User: The target is a DUF1801 domain-containing protein from Hyphomonadaceae member Hyphobacterium sp.

Target sequence: MTKTPNTYFAQIEESLAPIALALRETVLRAAPELTEKLAWGFPCYVGKERIFSIIAQSGWVNLQLWYGAALADRFGRIEGTGKSLRHVKIRSLGEVDDGLAEIIKAAIVLDASDPRRVA

Starting binder sequence: EERVQRQVEVEITLPADSSLDFEIPEVRARREGDRLRLDFELRDERGVRPMRATTRVTPENAGDAFSGPARLAAAERDGDRVSATLLLTGTLR

The predicted pose of the binder on its target:
Amino acid sequence: MTKTPNTYFAQIEESLAPIALALRETVLRAAPELTEKLAWGFPCYVGKERIFSIIAQSGWVNLQLWYGAALADRFGRIEGTGKSLRHVKIRSLGEVDDGLAEIIKAAIVLDASDPRRVA
Amino acid sequence: EERVQRQVEVEITLPADSSLDFEIPEVRARREGDRLRLDFELRDERGVRPMRATTRVTPENAGDAFSGPARLAAAERDGDRVSATLLLTGTLR
């Protein structure tokens, strides 16, 4: 079977699938021009650079922010210790909210304004 | 009994012309003070070779030790340094 973003989302367990699909919809609604492809086997959303990935975990879904370190001071929900990559943990459908949409918009703006913001 | 994934960030050294299409099928991790020491095998087109990395202890990777399957979720290059995100599966301790 050919692996695609659609096959990834179709294989997510039922308890997490609503969360993962809501994240996918929110990202693509905010920036329908992004390229959706697999990177390392996970859905990855690319503008000028890689912006997001969606990774189902055991009990939650991570929205990965490839350059999230630049946003971490602005948004308390952004977690992680990587050089550039950060994430937001989404444990319920209710956490796919306006606050998360603001983080998604900020990441899209960051990509458009400075695609090589990693030191 | 609950399987818990941990997301861990590491930096490794690879030749500057090497591919980022490598795999890390398993990791052994052990706490050493405020750092987590990871021993693993890197698999790519050239074969399998042992690697060692350290990272800081965080709430996500807190614990004394664990080992188990790993999955590479992201890799980003800066010359011969590679920042990699690993998803580790194990029992929380």

Reply: All structures and binding outcomes here are computed predictions, not measurements.

User: The first design changes the binder's Ala65 to Val, Leu72 to Pro and Ser83 to Phe. How does it fare?

Reply: It is a far better predicted binder than the start and becomes the parent, the design that further changes build on. The start has no reliable placement on the target. Now Pro72, in strand 6, rests on the target's Trp40, and Phe83, in strand 7, covers its Gly82 and Lys83. Val65, in strand 5, makes no lasting contact. Burying these rings plausibly helps, but no single change can take the credit.

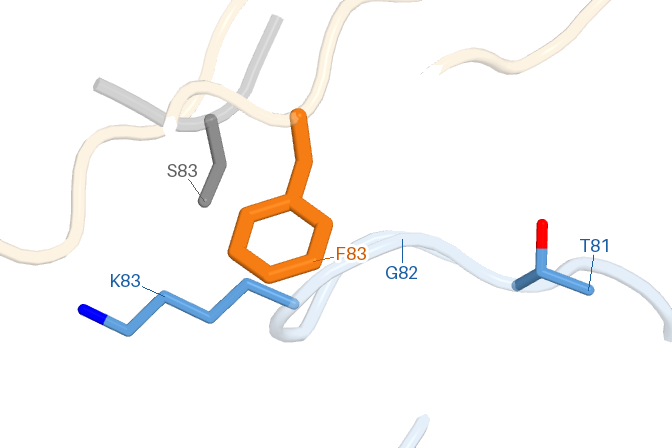
Ser83 to Phe beside Thr81, Gly82 and Lys83, with the old side chain gray, the new one orange and target residues blue. Dashes in these pictures mark polar contacts in a single prediction; a bond that most other predictions lack is treated as absent in the text.

User: What about Ser18 to Glu, in a binder loop?

Reply: Predicted binding is about the same, so the parent stays. Neither side chain settles against the target, which may be why the added charge matters little.

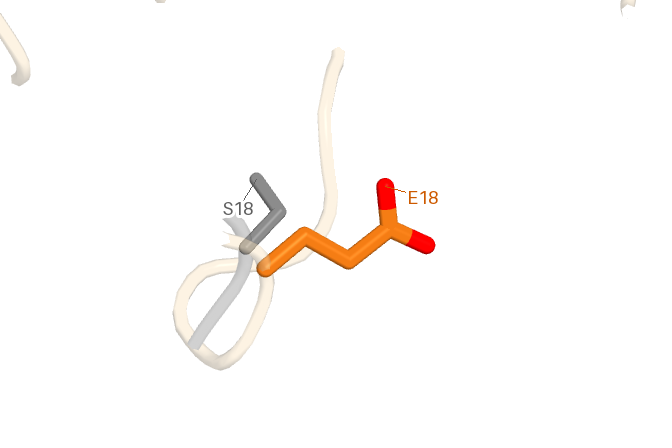
Ser18 to Glu, with no target residue near enough to draw.

User: And Glu76 to Asp, Asp78 to Tyr and Phe83 to Leu?

Reply: That gives a far poorer predicted binder, with no dependable pose. In the parent, Glu76 in strand 6 hydrogen-bonds to the target's backbone at Lys83, Ser84 and Leu85, while Asp78 and Phe83 lie against Lys83. The shorter Asp may not reach that backbone, though all three changes disturb the same patch.

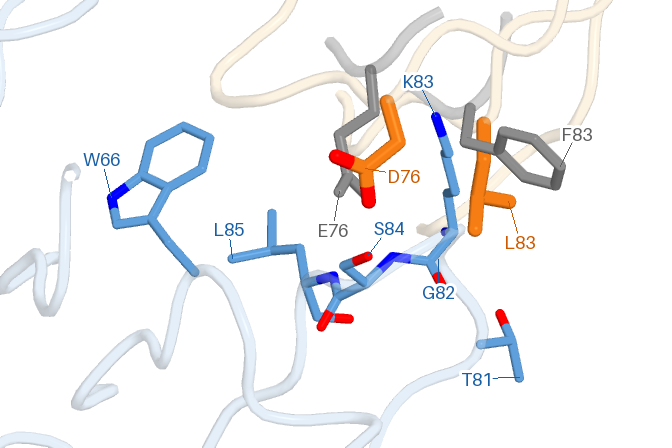
Glu76 to Asp and Phe83 to Leu, overlaid on the parent's pose near target Trp66 and Thr81 through Leu85.

User: What does Glu9 to Tyr do, in strand 1?

Reply: It makes a much poorer predicted binder. Glu9 sits against the target's Gly80 and hydrogen-bonds to His87 and to both the backbone and side chain of Thr81. A bulky ring probably cannot reproduce the carboxylate's bonds, and the placement becomes uncertain.

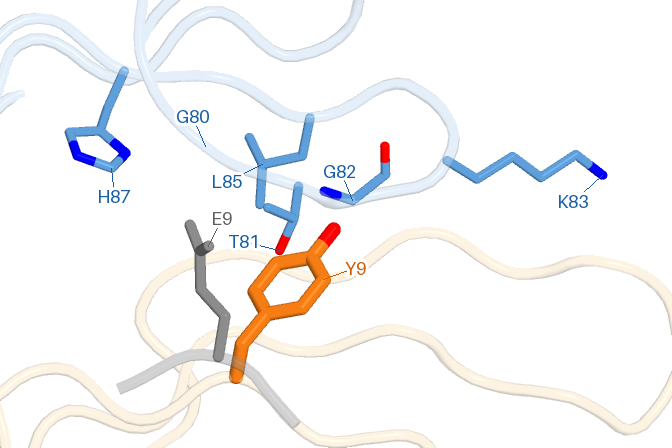
Glu9 to Tyr near target Gly80, Thr81 and His87.

User: How about Gln7 to Glu, Ala74 to Arg and Glu76 to Leu?

Reply: This too is a far poorer predicted binder, lacking a credible pose. The parent's Gln7, in strand 1, hydrogen-bonds to target Gln57 and Asn62, and its Ala74 touches Trp66. Arg may crowd that ring, and Leu cannot make Glu76's side-chain hydrogen bonds, but these effects are not separated.

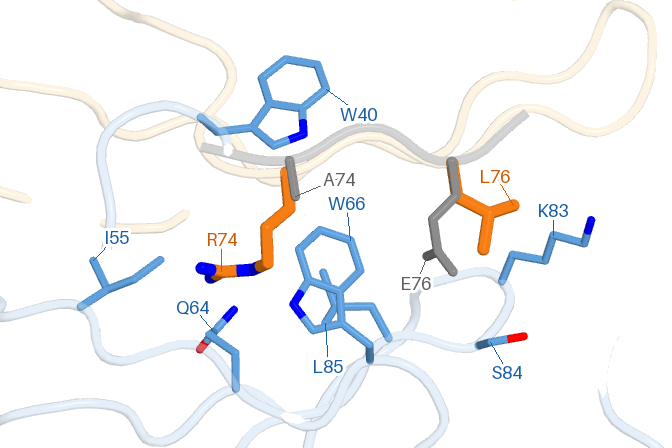
Glu76 to Leu and Ala74 to Arg, overlaid on the parent's pose near target Trp66, Lys83, Ser84 and Leu85.

User: What comes of Ser18 to Glu, Arg37 to His and Val57 to Leu?

Reply: The result is a better predicted binder and the new parent. Loop positions 18 and 57 and position 37 in strand 3 have no persistent target contact before or after. Strand 1 gains contacts, however: Val4 meets target Ser58, Arg6 hydrogen-bonds to that residue's backbone, and Gln7 bonds to His87. The effect seems indirect, and Glu18 alone made little difference earlier.

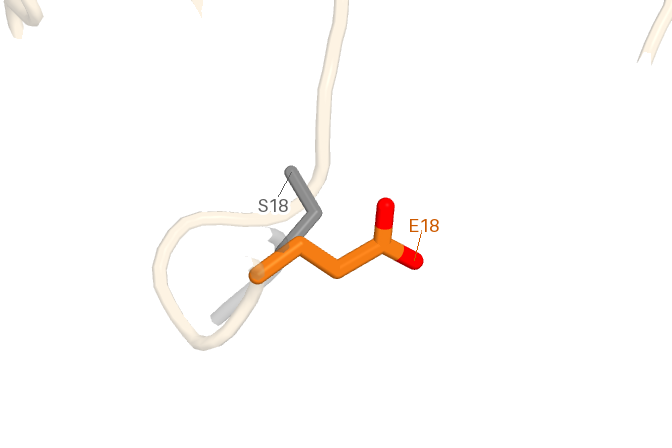
Ser18 to Glu, with no target residue within drawing range.

User: Next are Arg6 to Gln, Leu20 to Met and Asp78 to His.

Reply: Together they make a far poorer predicted binder that cannot be placed reliably. Besides its bond to target Ser58, Arg6 lies along Trp60, a ring well suited to arginine's flat, charged tip. Leu20 grazes Trp40 from a loop, and Asp78 meets Lys83. Losing the arginine may matter, but it is not tested alone.

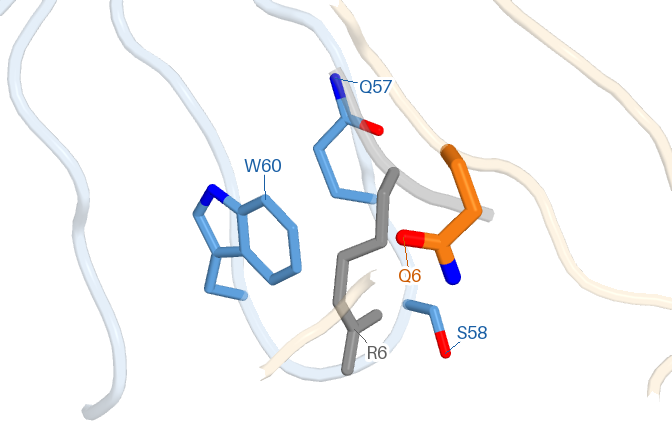
Arg6 to Gln near target Gln57, Ser58 and Trp60.

User: And Gln5 to Lys, Asn61 to Ser and Phe83 to Asp?

Reply: The design is a much poorer predicted binder, its pose unresolved. Gln5 in strand 1 hydrogen-bonds to the target's Ala56 backbone and, through its own backbone, to Ser58. Loop residue Asn61 has no stable contact. Lys could upset the strand's bonding, while Asp removes the ring covering target Gly82 and Lys83.

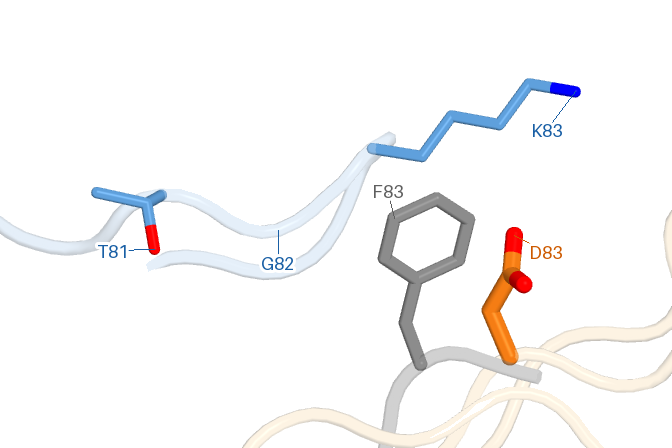
Phe83 to Asp beside target Thr81, Gly82 and Lys83.

User: What happens with Leu20 to Glu, Asp78 to Arg and Thr85 to Ser?

Reply: A far poorer predicted binder results, with no trustworthy placement. The parent's Leu20 only brushes target Trp40, and its Thr85, in strand 7, just reaches Gln64 and Leu85. Arg78 would put a positive charge beside the target's Lys83, a possible but unproven cause.

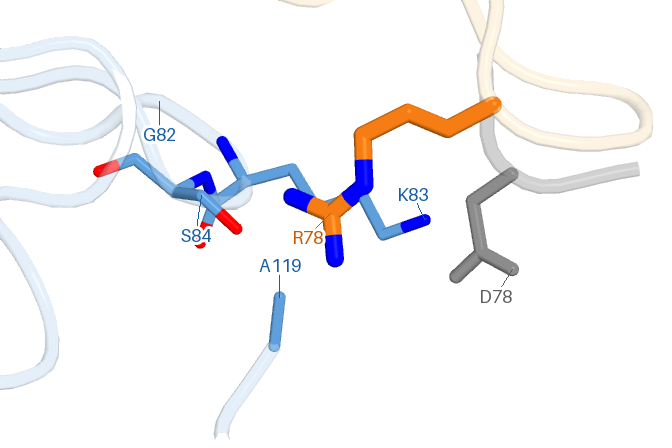
Asp78 to Arg, overlaid on the parent's pose near target Gly82, Lys83 and Ser84.

User: What about Asp64 to Val, in strand 5?

Reply: It is a better predicted binder and takes over as parent. Neither residue holds a contact with the target, and the binder's Glu60 loses a salt bridge to target Arg91, so the contacts do not explain the gain. Valine favors strands and might steady the binder's fold.

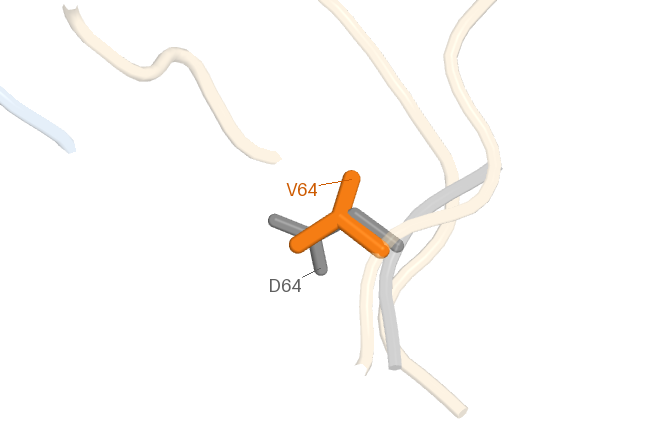
Asp64 to Val, with no target residue close enough to show.

User: How does Glu9 to Ile do?

Reply: It yields a far poorer predicted binder. Position 9 leaves the target's Gly80, Thr81 and His87 for Ile55 and Gln57. The backbone pairing with target Ser58 passes from the binder's Gln5 to Gln7, and Arg6 replaces Val4 against that serine. Strand 1 appears to slip by two residues, suggesting that Glu9's hydrogen bonds hold it in register.

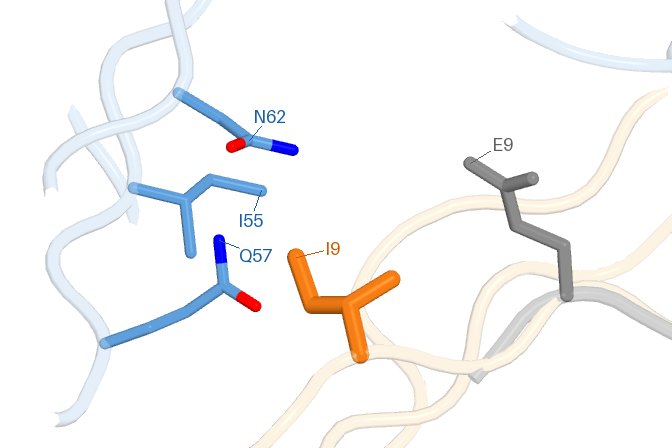
Glu9 to Ile, with the parent overlaid on the new pose near target Ile55, Gln57 and Asn62.

User: And Glu9 to Arg, with Arg71 to Gly and Pro72 to Glu?

Reply: That is a much poorer predicted binder, with no convincing pose. The charge at position 9 is reversed, and strand 6 gives up the side chains resting on target Phe42 and Trp40, Arg71 and Pro72 respectively. Any of these changes could be responsible.

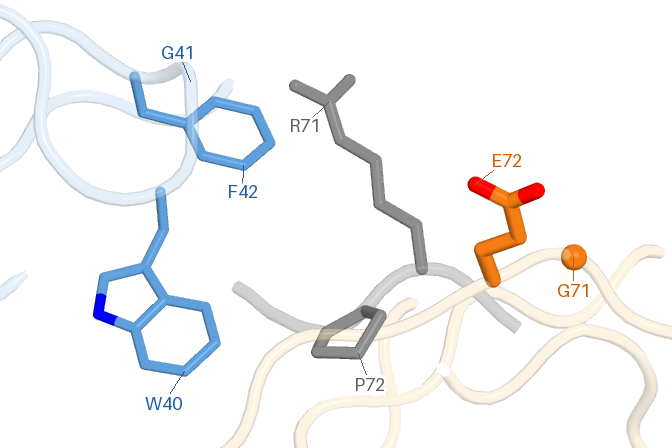
Pro72 to Glu and Arg71 to Gly, overlaid on the parent's pose near target Trp40, Gly41 and Phe42.

User: What does Gln7 to Glu do by itself?

Reply: Despite the similar shape, it makes a far poorer predicted binder. Glu7 keeps the hydrogen bonds to target Gln57 and Asn62 and adds side-chain contact with Gln57, but loses His87. The binder's Glu9 also loses His87, and its Leu87 parts from target Ile55. This site seems to prefer a neutral amide, which both donates and accepts hydrogen bonds.

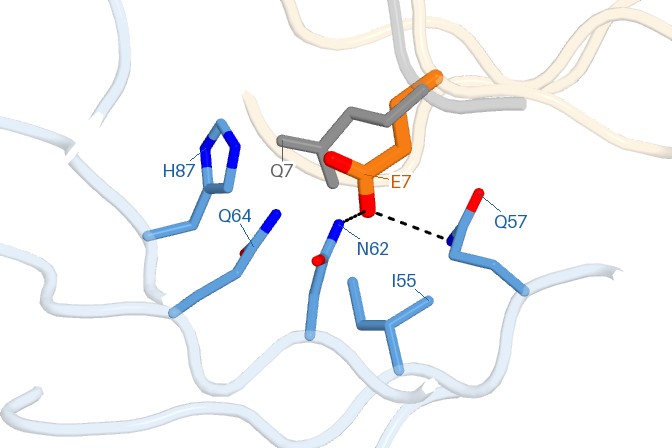
Gln7 to Glu among target Ile55, Gln57, Asn62, Gln64 and His87.

User: How about Glu9 to Asp, Leu20 to His and Ala73 to Leu?

Reply: The combination is a far poorer predicted binder, and its placement is unreliable. Asp keeps the charge but may fall short of target Thr81 and His87. The parent's Leu20 rests on Trp40 and its Ala73 on Phe42, so a more polar or bulkier residue at those positions could also interfere.

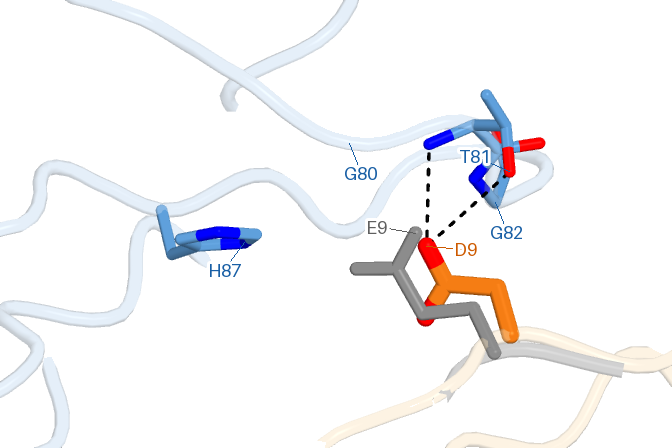
Glu9 to Asp near target Gly80, Thr81, Gly82 and His87.

User: And Phe83 to Met?

Reply: It is a poorer predicted binder. Met still touches the target's Gly82 but no longer its Lys83. A broad, flat ring probably covers this loop better than a slender, flexible chain.

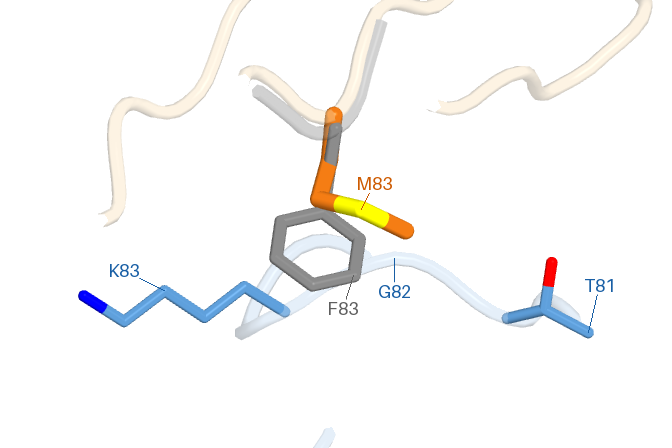
Phe83 to Met beside target Thr81, Gly82 and Lys83.

User: What about Gln7 to Met, Ala73 to Lys and Glu76 to Tyr?

Reply: They produce a much poorer predicted binder with no settled pose. Met lacks the amide that bonds to target Asn62 and His87, Lys brings bulk and charge to Phe42, and Tyr removes the carboxylate holding the backbone from Lys83 to Leu85. Their separate costs are unknown.

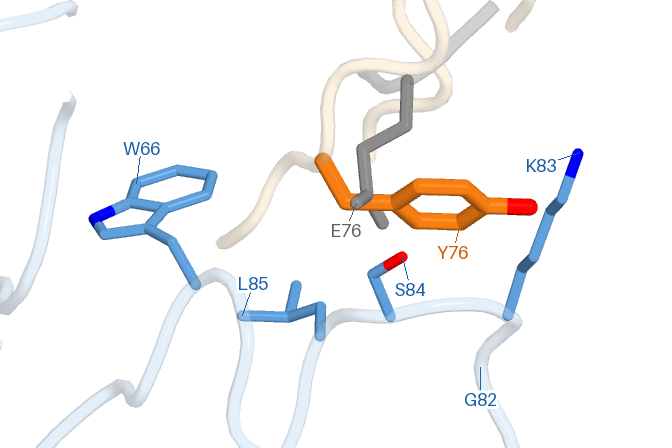
Glu76 to Tyr near target Trp66, Lys83, Ser84 and Leu85.

User: How does Gln7 to Arg fare?

Reply: This single change gives a far poorer predicted binder that cannot be confidently positioned. Arg can donate hydrogen bonds, but it is longer and charged, and probably fits badly where Gln links target Asn62 and His87.

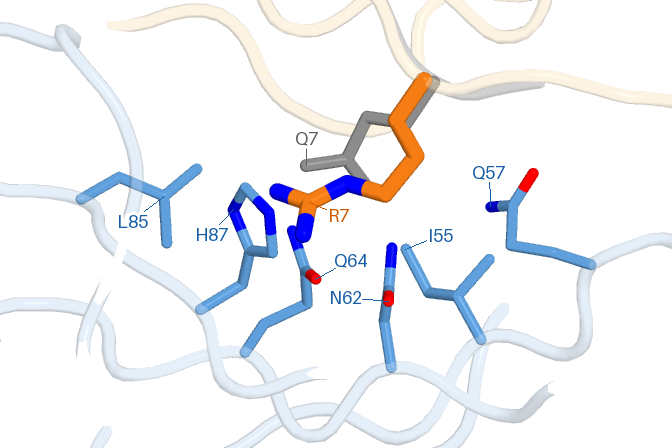
Gln7 to Arg, overlaid on the parent's pose near target Gln57, Asn62, Gln64 and His87.

User: And Glu60 to Met, in a binder loop?

Reply: The design is a poorer predicted binder. Met keeps the contact with target Trp60 but loses Glu60's packing and salt bridge with Lys89. That attraction apparently outweighs any repulsion from the target's nearby Glu79.

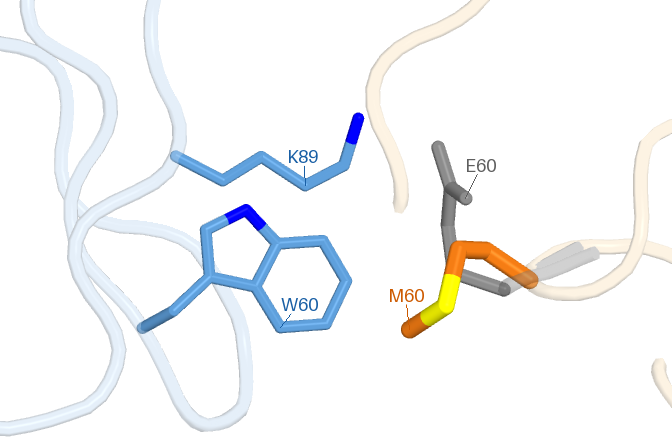
Glu60 to Met beside target Trp60 and Lys89.

User: What about Gln7 to Val, Ala74 to Trp and Ala75 to Met?

Reply: It is a far poorer predicted binder, with no dependable placement. Val cannot form Gln7's side-chain hydrogen bonds. The alanines sit against target Trp66 and Trp40 respectively, where larger residues may not fit, though neither is changed alone.

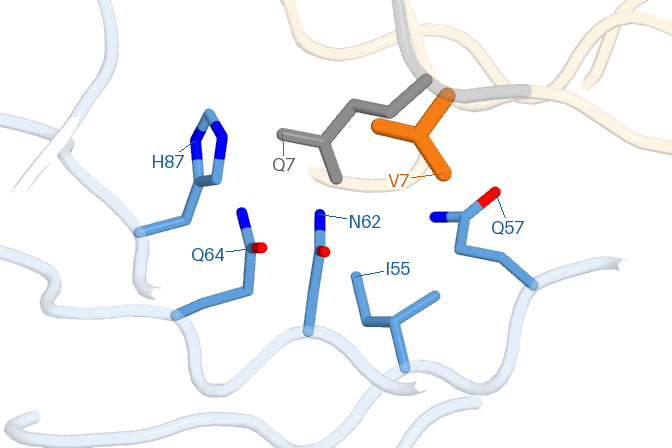
Gln7 to Val among target Ile55, Gln57, Asn62, Gln64 and His87.

User: Which design is best overall, and what does this target want?

Reply: The best is the parent made by Asp64 to Val, which also carries Glu18, His37, Leu57, Val65, Pro72 and Phe83. It is a far better predicted binder than the start, with a confidently modelled interface.

Final binder sequence: EERVQRQVEVEITLPADESLDFEIPEVRARREGDRLHLDFELRDERGVRPMRATTRLTPENAGVVFSGPARPAAAERDGDRVFATLLLTGTLR

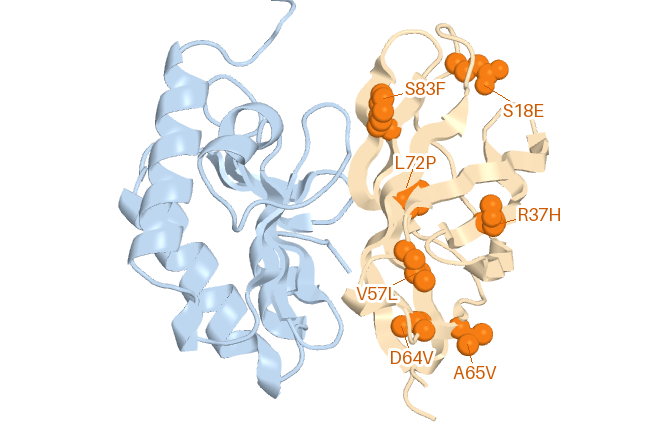
The final complex, with the target pale blue, the binder pale orange and side chains that differ from the start as orange spheres.

The predictions favor a binder whose strand 1 runs along the target's Ala56 to Ser58, with Gln5 pairing there and Arg6 against Trp60. Single changes support a neutral amide at binder position 7 for target Asn62 and His87, glutamate at 9 for Thr81 and His87, an acid at 60 for Lys89, and an aromatic ring at 83 over Gly82 and Lys83.

In strand 6, where the evidence comes from combined changes, they favor keeping Arg71, Pro72 and the small Ala73 to Ala75 against the target's Trp40, Phe42 and Trp66, with Glu76 bonding to the Lys83 to Leu85 backbone and Asp78 beside Lys83. Binder Leu20 and Leu87 add nonpolar contact with Trp40 and with Phe42 and Ile55, respectively.

They disfavor charge at position 7, nonpolar or aromatic replacements for Glu9, methionine at 60 or 83 and, less certainly, added bulk along strand 6.